A lone tyrosine sits among the arginines and lysines on one face of small ribosomal subunit protein mS41 from Allomyces macrogynus. That protein was the target for a 68-residue minibinder, which was changed one or two swaps at a time. All structures and binding outcomes here were predicted by computer, and none was measured in an experiment.

The target: MIPALRLGARQFSTSVAAAAQVARPVPPPKGDVKDVKSFLYQIGRNMEPLASKIPSWDAMFTMDTHALKSLGLNPRQRKYLLLWAERYRQGRELRVIKNSGKRK

The starting binder: SRIRELREMILYHEDELIDFQLDVDEFIEDNPGMSSGAMRRFKRMAARRIARMRGIIRTLQRMLAALQ

Every swap fell in the binder's first helix. The starting design had no reliable predicted position on the target, so none of its residues had known partners.

The first candidate swapped the binder's Asp15 to Ile and Asp25 to Val, trading acidic side chains for branched, greasy ones. The pair probably left the binder holding the target less tightly. No dependable pose emerged. Losing negative charge may have hurt against such a basic surface, but neither swap could be blamed individually.

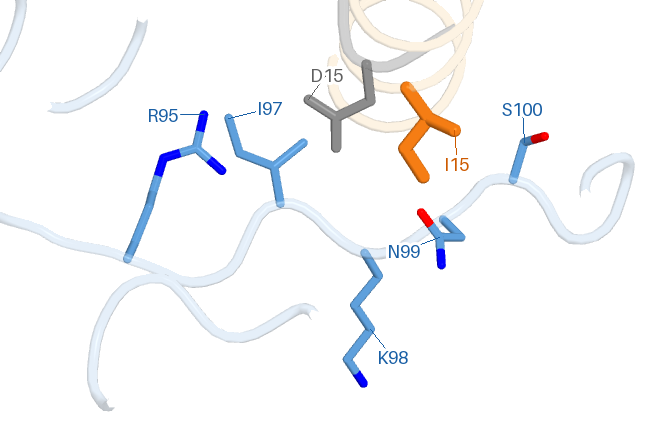
Asp15 to Ile near the target's Arg95, Ile97 and Lys98, with the old side chain gray, the new one orange and target residues blue. Only one of the repeated predictions is pictured each time, with dashes for its possible hydrogen bonds; some don't hold up in repeat predictions, and the text doesn't count them.

Back on the starting design, Ile18 to Val shortened a hydrophobic side chain by one carbon. I'd call this swap about neutral for predicted binding. The binder's placement stayed uncertain, and the swap was not kept.

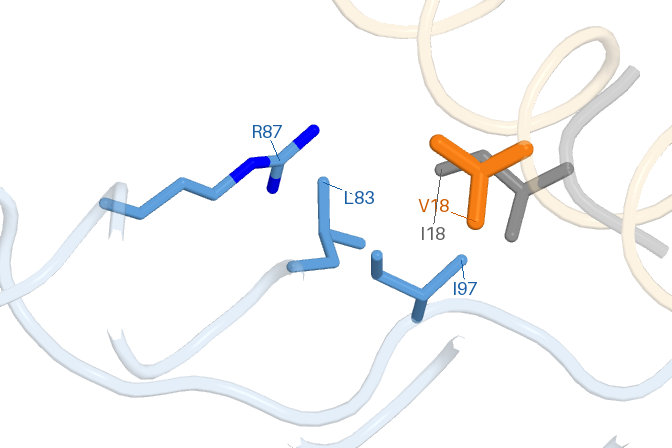
Ile18 to Val near the target's Leu83, Arg87 and Ile97.

Leu22 to Val also removed a carbon, and moved the branch point next to the backbone. Owing to this swap, the modelled complex weakened. Valine favors helices less than leucine does, but without a trustworthy pose the cause remained open.

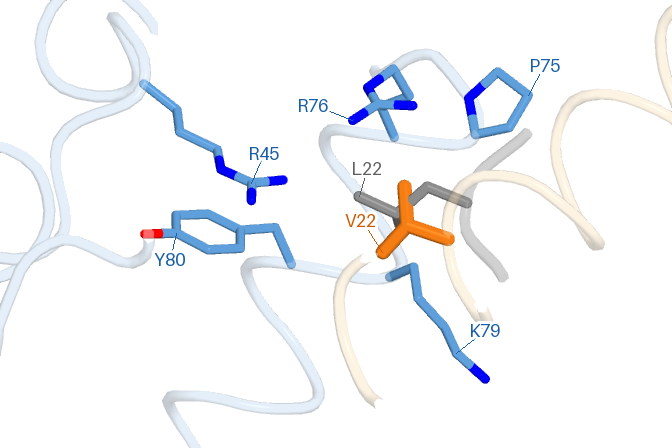
Leu22 to Val near the target's Arg76, Lys79 and Tyr80.

The next candidate combined Leu22 to Trp, the bulkiest choice, with Asp25 to Pro. In this binder, the pair reduced predicted binding. There were no reliable contacts to inspect. Proline lacks the backbone hydrogen that a helix needs for its hydrogen bonding, so a distorted helix was one possible cause.

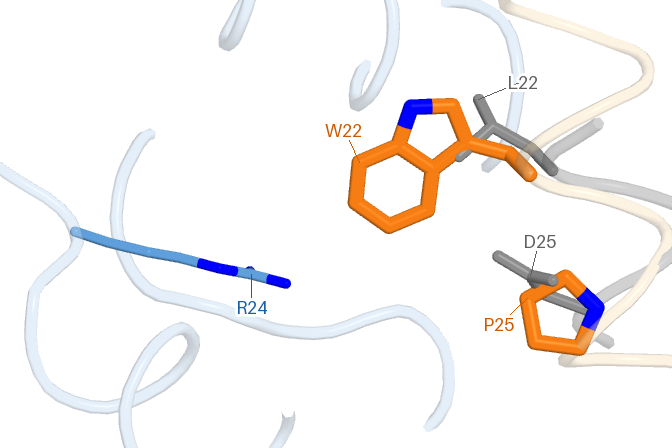
Leu22 to Trp and Asp25 to Pro with the target's Arg24, the old binder laid onto the new pose.

Leu11 to Ala and Leu22 to Arg replaced one leucine with a stub and another with a long, positive side chain. Edited this way, the binder was expected to bind less strongly. Its position remained unresolved, though an extra arginine could have been unwelcome near an already positive surface.

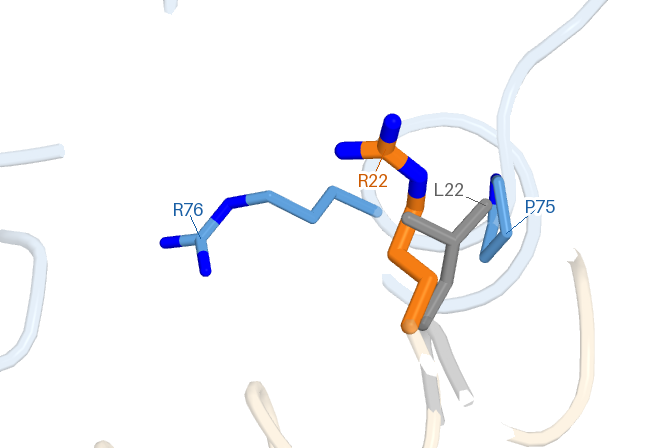
Leu22 to Arg near the target's Pro75 and Arg76, the old binder laid onto the new pose.

Arg7 to Glu reversed a charge, while Leu22 to Met made a greasy side chain more flexible. Together they probably loosened the binder's hold. No contacts could be trusted to explain this, but making the binder more negative overall was evidently no guarantee of improvement.

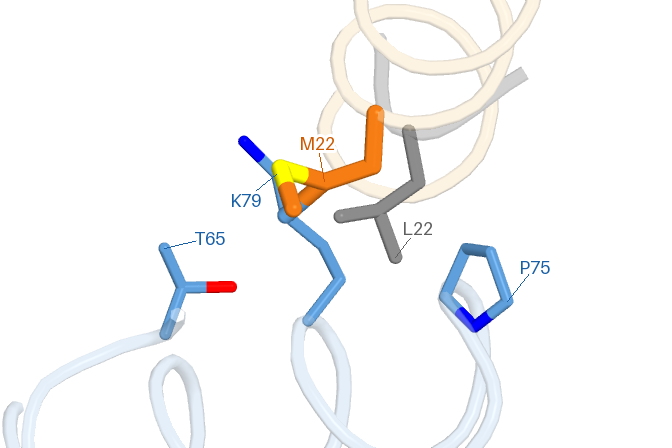
Leu22 to Met near the target's Thr65, Pro75 and Lys79, the old binder laid onto the new pose.

Another candidate introduced an aromatic ring with Leu11 to Tyr and removed an acid with Glu29 to Leu. I'd call the pair a loser for predicted binding. The binder still found no definite seat, and either swap could have been responsible.

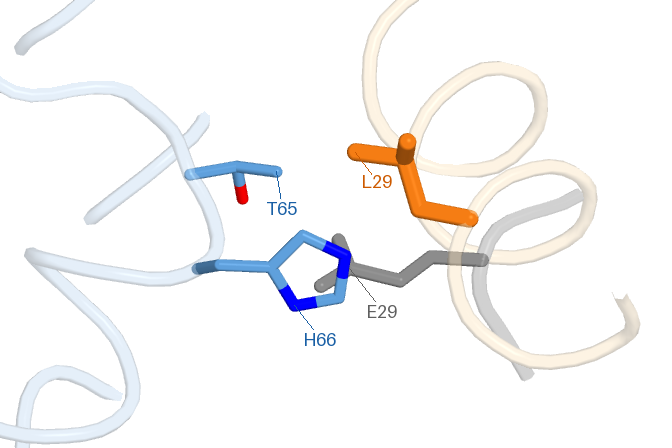
Glu29 to Leu near the target's Thr65 and His66, the old binder laid onto the new pose.

Asp15 to Arg and Glu16 to Gln turned neighboring acids into a positive residue and a neutral one. With these swaps, the computed complex weakened. Poorer charge matching with the target was a plausible reason, although no firm pose supported it.

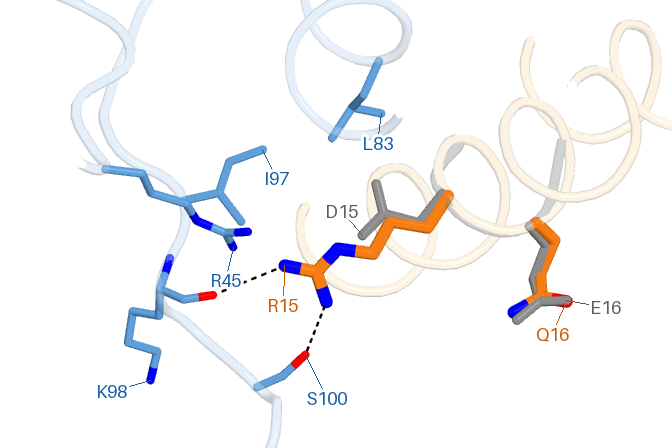
Asp15 to Arg and Glu16 to Gln near the target's Arg45, Ile97, Lys98 and Ser100, the old binder laid onto the new pose.

Leu11 to Asp and Ile18 to His put polar groups where the helix had been greasy. This combination reduced predicted binding. The binder may have lost useful hydrophobic surface, but its uncertain placement left that a guess.

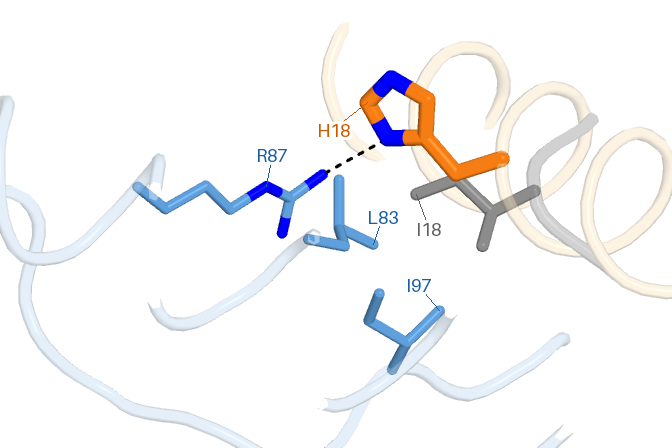
Ile18 to His near the target's Leu83, Arg87 and Ile97.

Tyr12 to Phe took away a hydroxyl group, and Asp19 to His replaced an acid with a polar ring. So edited, the binder was predicted to grip the target less strongly. The model offered no dependable contacts to say why.

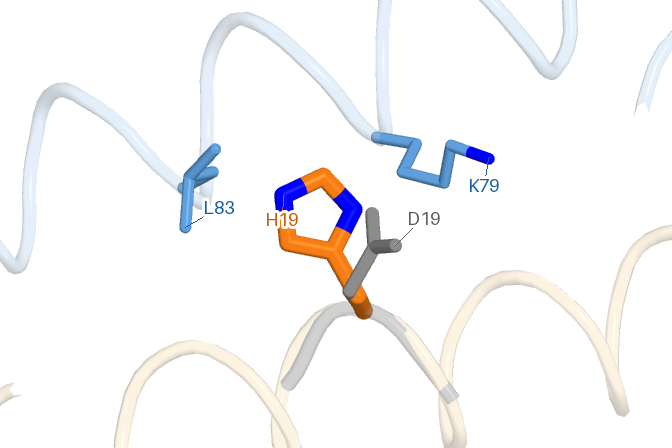
Asp19 to His near the target's Lys79 and Leu83, the old binder laid onto the new pose.

Asp15 to Asn came alone, keeping the side chain's size and shape while removing its charge. It probably left the binder less tightly bound. The pose was again uncertain, but so small a change made a useful test. Along with the isoleucine and arginine candidates, it suggested that negative charge mattered at position 15.

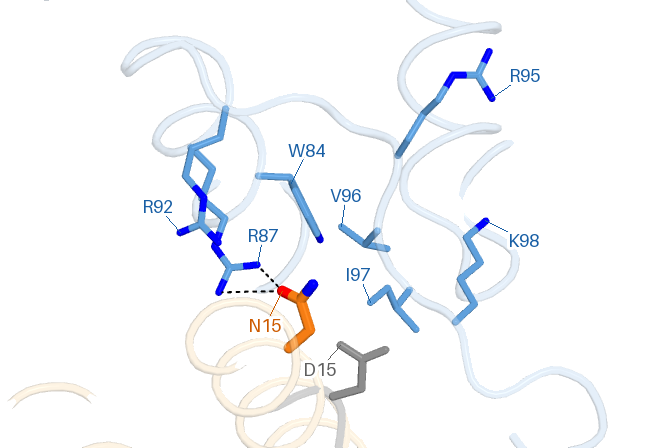
Asp15 to Asn near the target's Arg87, Arg92, Arg95 and Ile97.

Leu22 to Gln and Asp25 to Ser placed neutral, polar side chains about a helical turn apart. I'd count this pair as a loss for predicted binding. With the binder still adrift in the model, the two effects could not be separated.

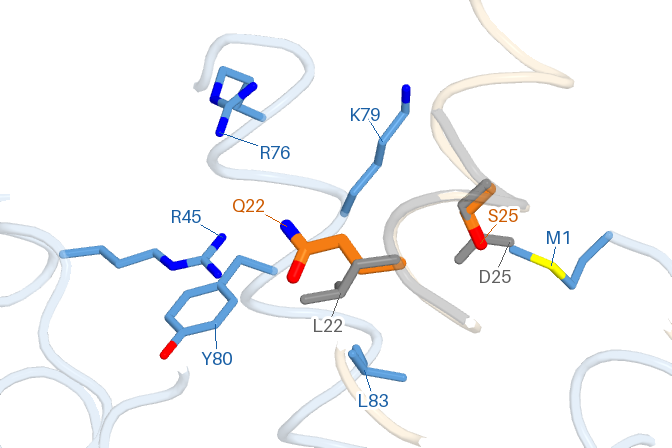
Leu22 to Gln and Asp25 to Ser near the target's Arg76, Lys79, Tyr80 and Leu83, the old binder laid onto the new pose.

Leu11 to Phe kept that position hydrophobic but gave it a broad, flat ring. Owing to this swap, the predicted complex grew weaker. No credible contacts accounted for the drop.

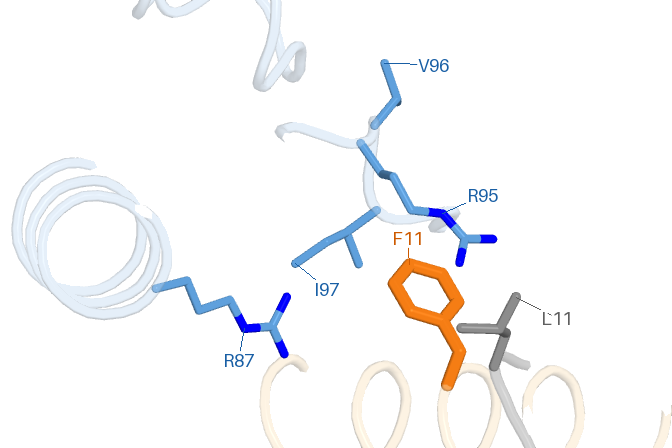
Leu11 to Phe near the target's Arg87, Arg95, Val96 and Ile97.

Glu29 to Trp exchanged a flexible acid for a large aromatic group. In this binder, it lowered predicted binding. The placement stayed doubtful, but both this candidate and the one carrying Leu29 had given up the same negative charge, which hinted that the glutamate was useful.

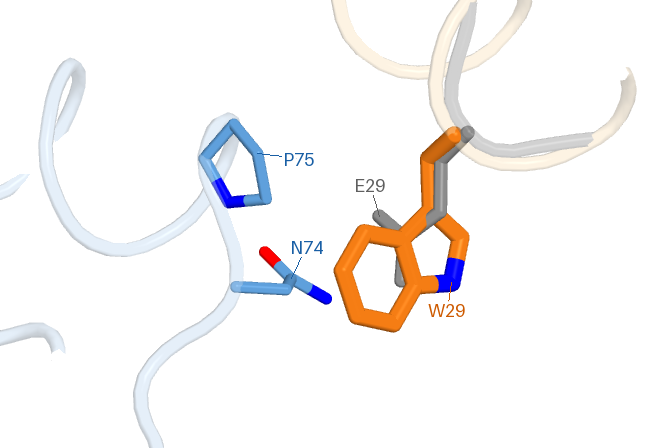
Glu29 to Trp near the target's Asn74 and Pro75.

Leu22 to Phe tested an aromatic ring at that position with no accompanying swap. The edited binder was expected to bind less strongly. Extra bulk may have been hard to accommodate, though no reliable pose showed a clash. The starting design remained the best design so far.

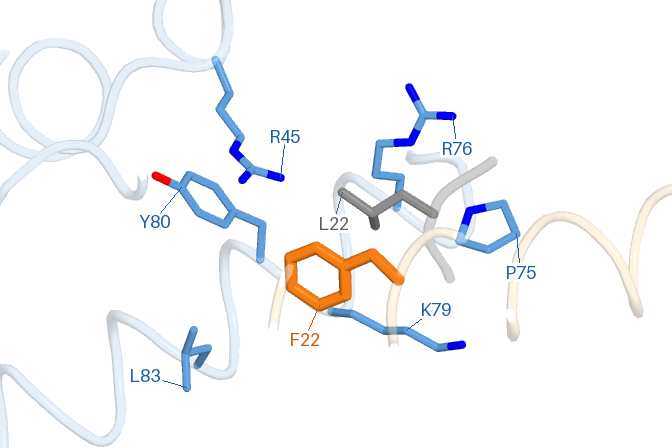
Leu22 to Phe near the target's Arg76, Lys79, Tyr80 and Leu83.

The next candidate paired Ile18 to Val with Asp25 to Ala, shrinking two residues that still had no known partners. These swaps probably left the binder holding the target far more tightly. Both were kept, making this the best design so far.

The binder now had a well-defined place in the model. Its Val18 nestled against the target's Tyr80, Leu83 and Ile97, a hydrophobic patch amid the charges, and its Ala25 lay against the target's Lys79. Because Ile18 to Val had done little alone, Ala25 probably mattered, either by itself or together with Val18. Simply removing Asp25 seemed insufficient, since the pairs with valine, proline or serine there had all fared worse. Alanine is small and favors helices, so it may have steadied the helix while fitting against the lysine's hydrocarbon stem.

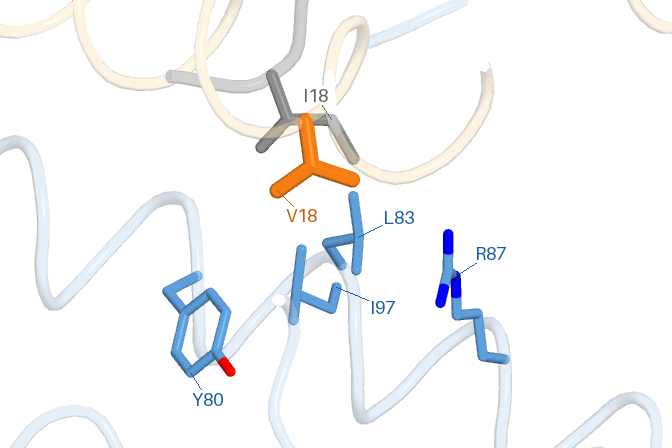
Ile18 to Val near the target's Tyr80, Leu83, Arg87 and Ile97.

On that new design came Glu14 to Leu and Leu22 to Asn. The binder's Glu14 had formed salt bridges with the target's Arg92 and Arg95, and its Leu22 had rested against the target's Arg76, Lys79 and Tyr80. I'd call this pair a heavy loser for predicted binding. The well-defined pose disappeared, and both swaps were dropped. Leucine could not pair with arginine's charge, and asparagine was a poor match for an aromatic ring and hydrocarbon stems, so either change could have done the damage.

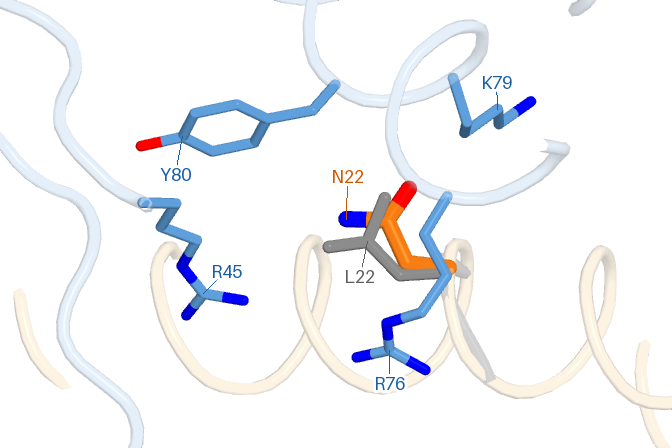
Leu22 to Asn near the target's Arg45, Arg76, Lys79 and Tyr80, the variant laid onto the earlier design's pose.

Leu22 to Val was then tried again, this time on the design carrying Val18 and Ala25, where the leucine leaned on the target's Arg76, Lys79 and Tyr80. Owing to this swap, the modelled complex strengthened greatly, and the candidate became the best design so far.

Val22 touched the same target residues, but the binder shifted. The backbone of its Glu14 gained a hydrogen bond to the target's Arg87, and its Gln21 came to rest on the target's Leu83. The shorter side chain may have let the helix settle into a better fit. The same swap had hurt the starting design, so its benefit apparently depended on Val18, Ala25 or both. A swap rejected before a binder has a settled pose can be worth revisiting afterward.

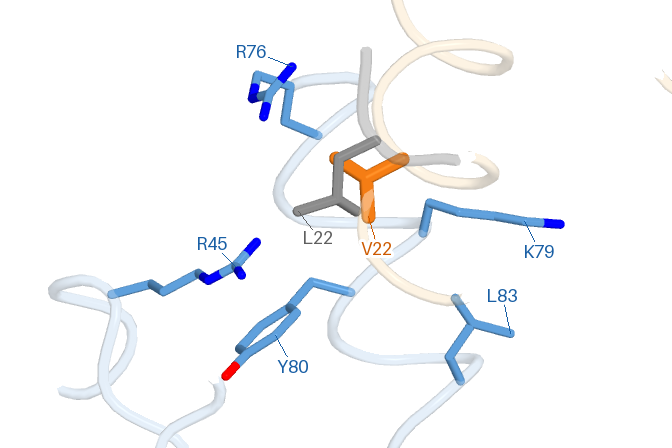
Leu22 to Val near the target's Arg45, Arg76, Lys79, Tyr80 and Leu83.

With Val22 in place, a candidate added Leu11 to Ile and Asp19 to Asn. The binder's Leu11 had only grazed the target's Arg92 and Arg95, while its Asp19 had made a salt bridge with the target's Arg45. In this binder, the pair boosted predicted binding, and both swaps were kept.

Ile11 just brushed Arg95. Asn19 traded the salt bridge for a hydrogen bond to Arg45, made another to the backbone of the target's Lys98, and lay against the target's Asn99. An amide can donate hydrogen bonds as well as accept them, which a charged aspartate cannot, and that may have suited this loop. The contacts pointed toward Asn19, but neither swap was tested alone.

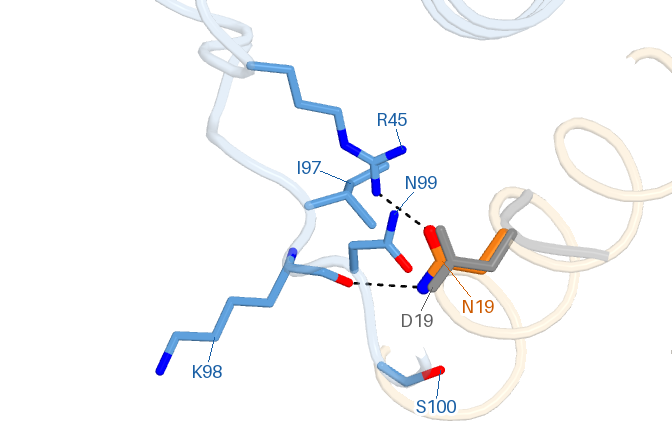
Asp19 to Asn near the target's Arg45, Ile97, Lys98, Asn99 and Ser100.

That candidate was the best overall, with a confidently modelled interface and far better predicted binding than the start. It carried Leu11 to Ile, Ile18 to Val, Asp19 to Asn, Leu22 to Val and Asp25 to Ala.

The final binder: SRIRELREMIIYHEDELVNFQVDVAEFIEDNPGMSSGAMRRFKRMAARRIARMRGIIRTLQRMLAALQ

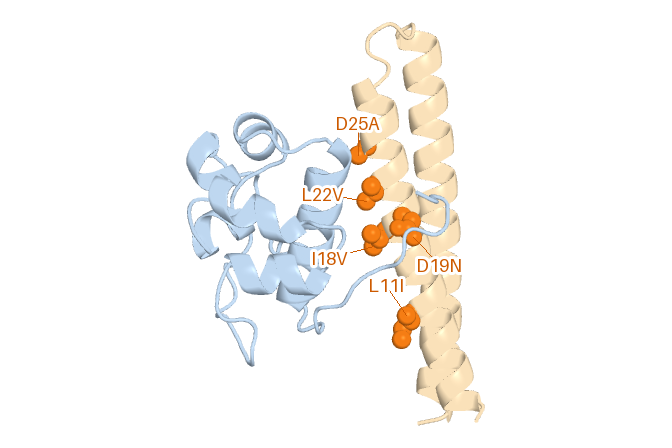
The whole final complex, with the target pale blue, the binder pale orange and the side chains that differ from the start as orange spheres.

Against this target, the predictions favored a helix with a compact, nonpolar center flanked by acids. The center was the binder's Val18, Val22 and Ala25, which together covered the target's Arg76, Lys79, Tyr80, Leu83 and Ile97, with the binder's Gln21 also touching Leu83.

At one end, the binder's Glu14 formed a salt bridge with the target's Arg92, and its Asp15 paired with Arg87 and Arg95. At the other, the binder's Asp23 and Glu26 engaged the target's Arg76, and its Glu29 reached Lys69 and Arg78, although positions 23 and 26 were never varied. Along the target's loops, the best design used hydrogen bonds, from its Asn19 to Arg45 and the Lys98 backbone and from its Glu16 to Ser100.

The predictions argued against removing the acids at binder positions 15 and 29, and less directly at 14. They also disfavored candidates with bulky or polar residues at position 22 or proline at 25, though most of that evidence came from paired swaps on a binder with no settled pose. Positive as this target was, the modelled interface favored acids where they could meet its charges and small hydrophobic side chains where the helix crossed the patch around its Tyr80.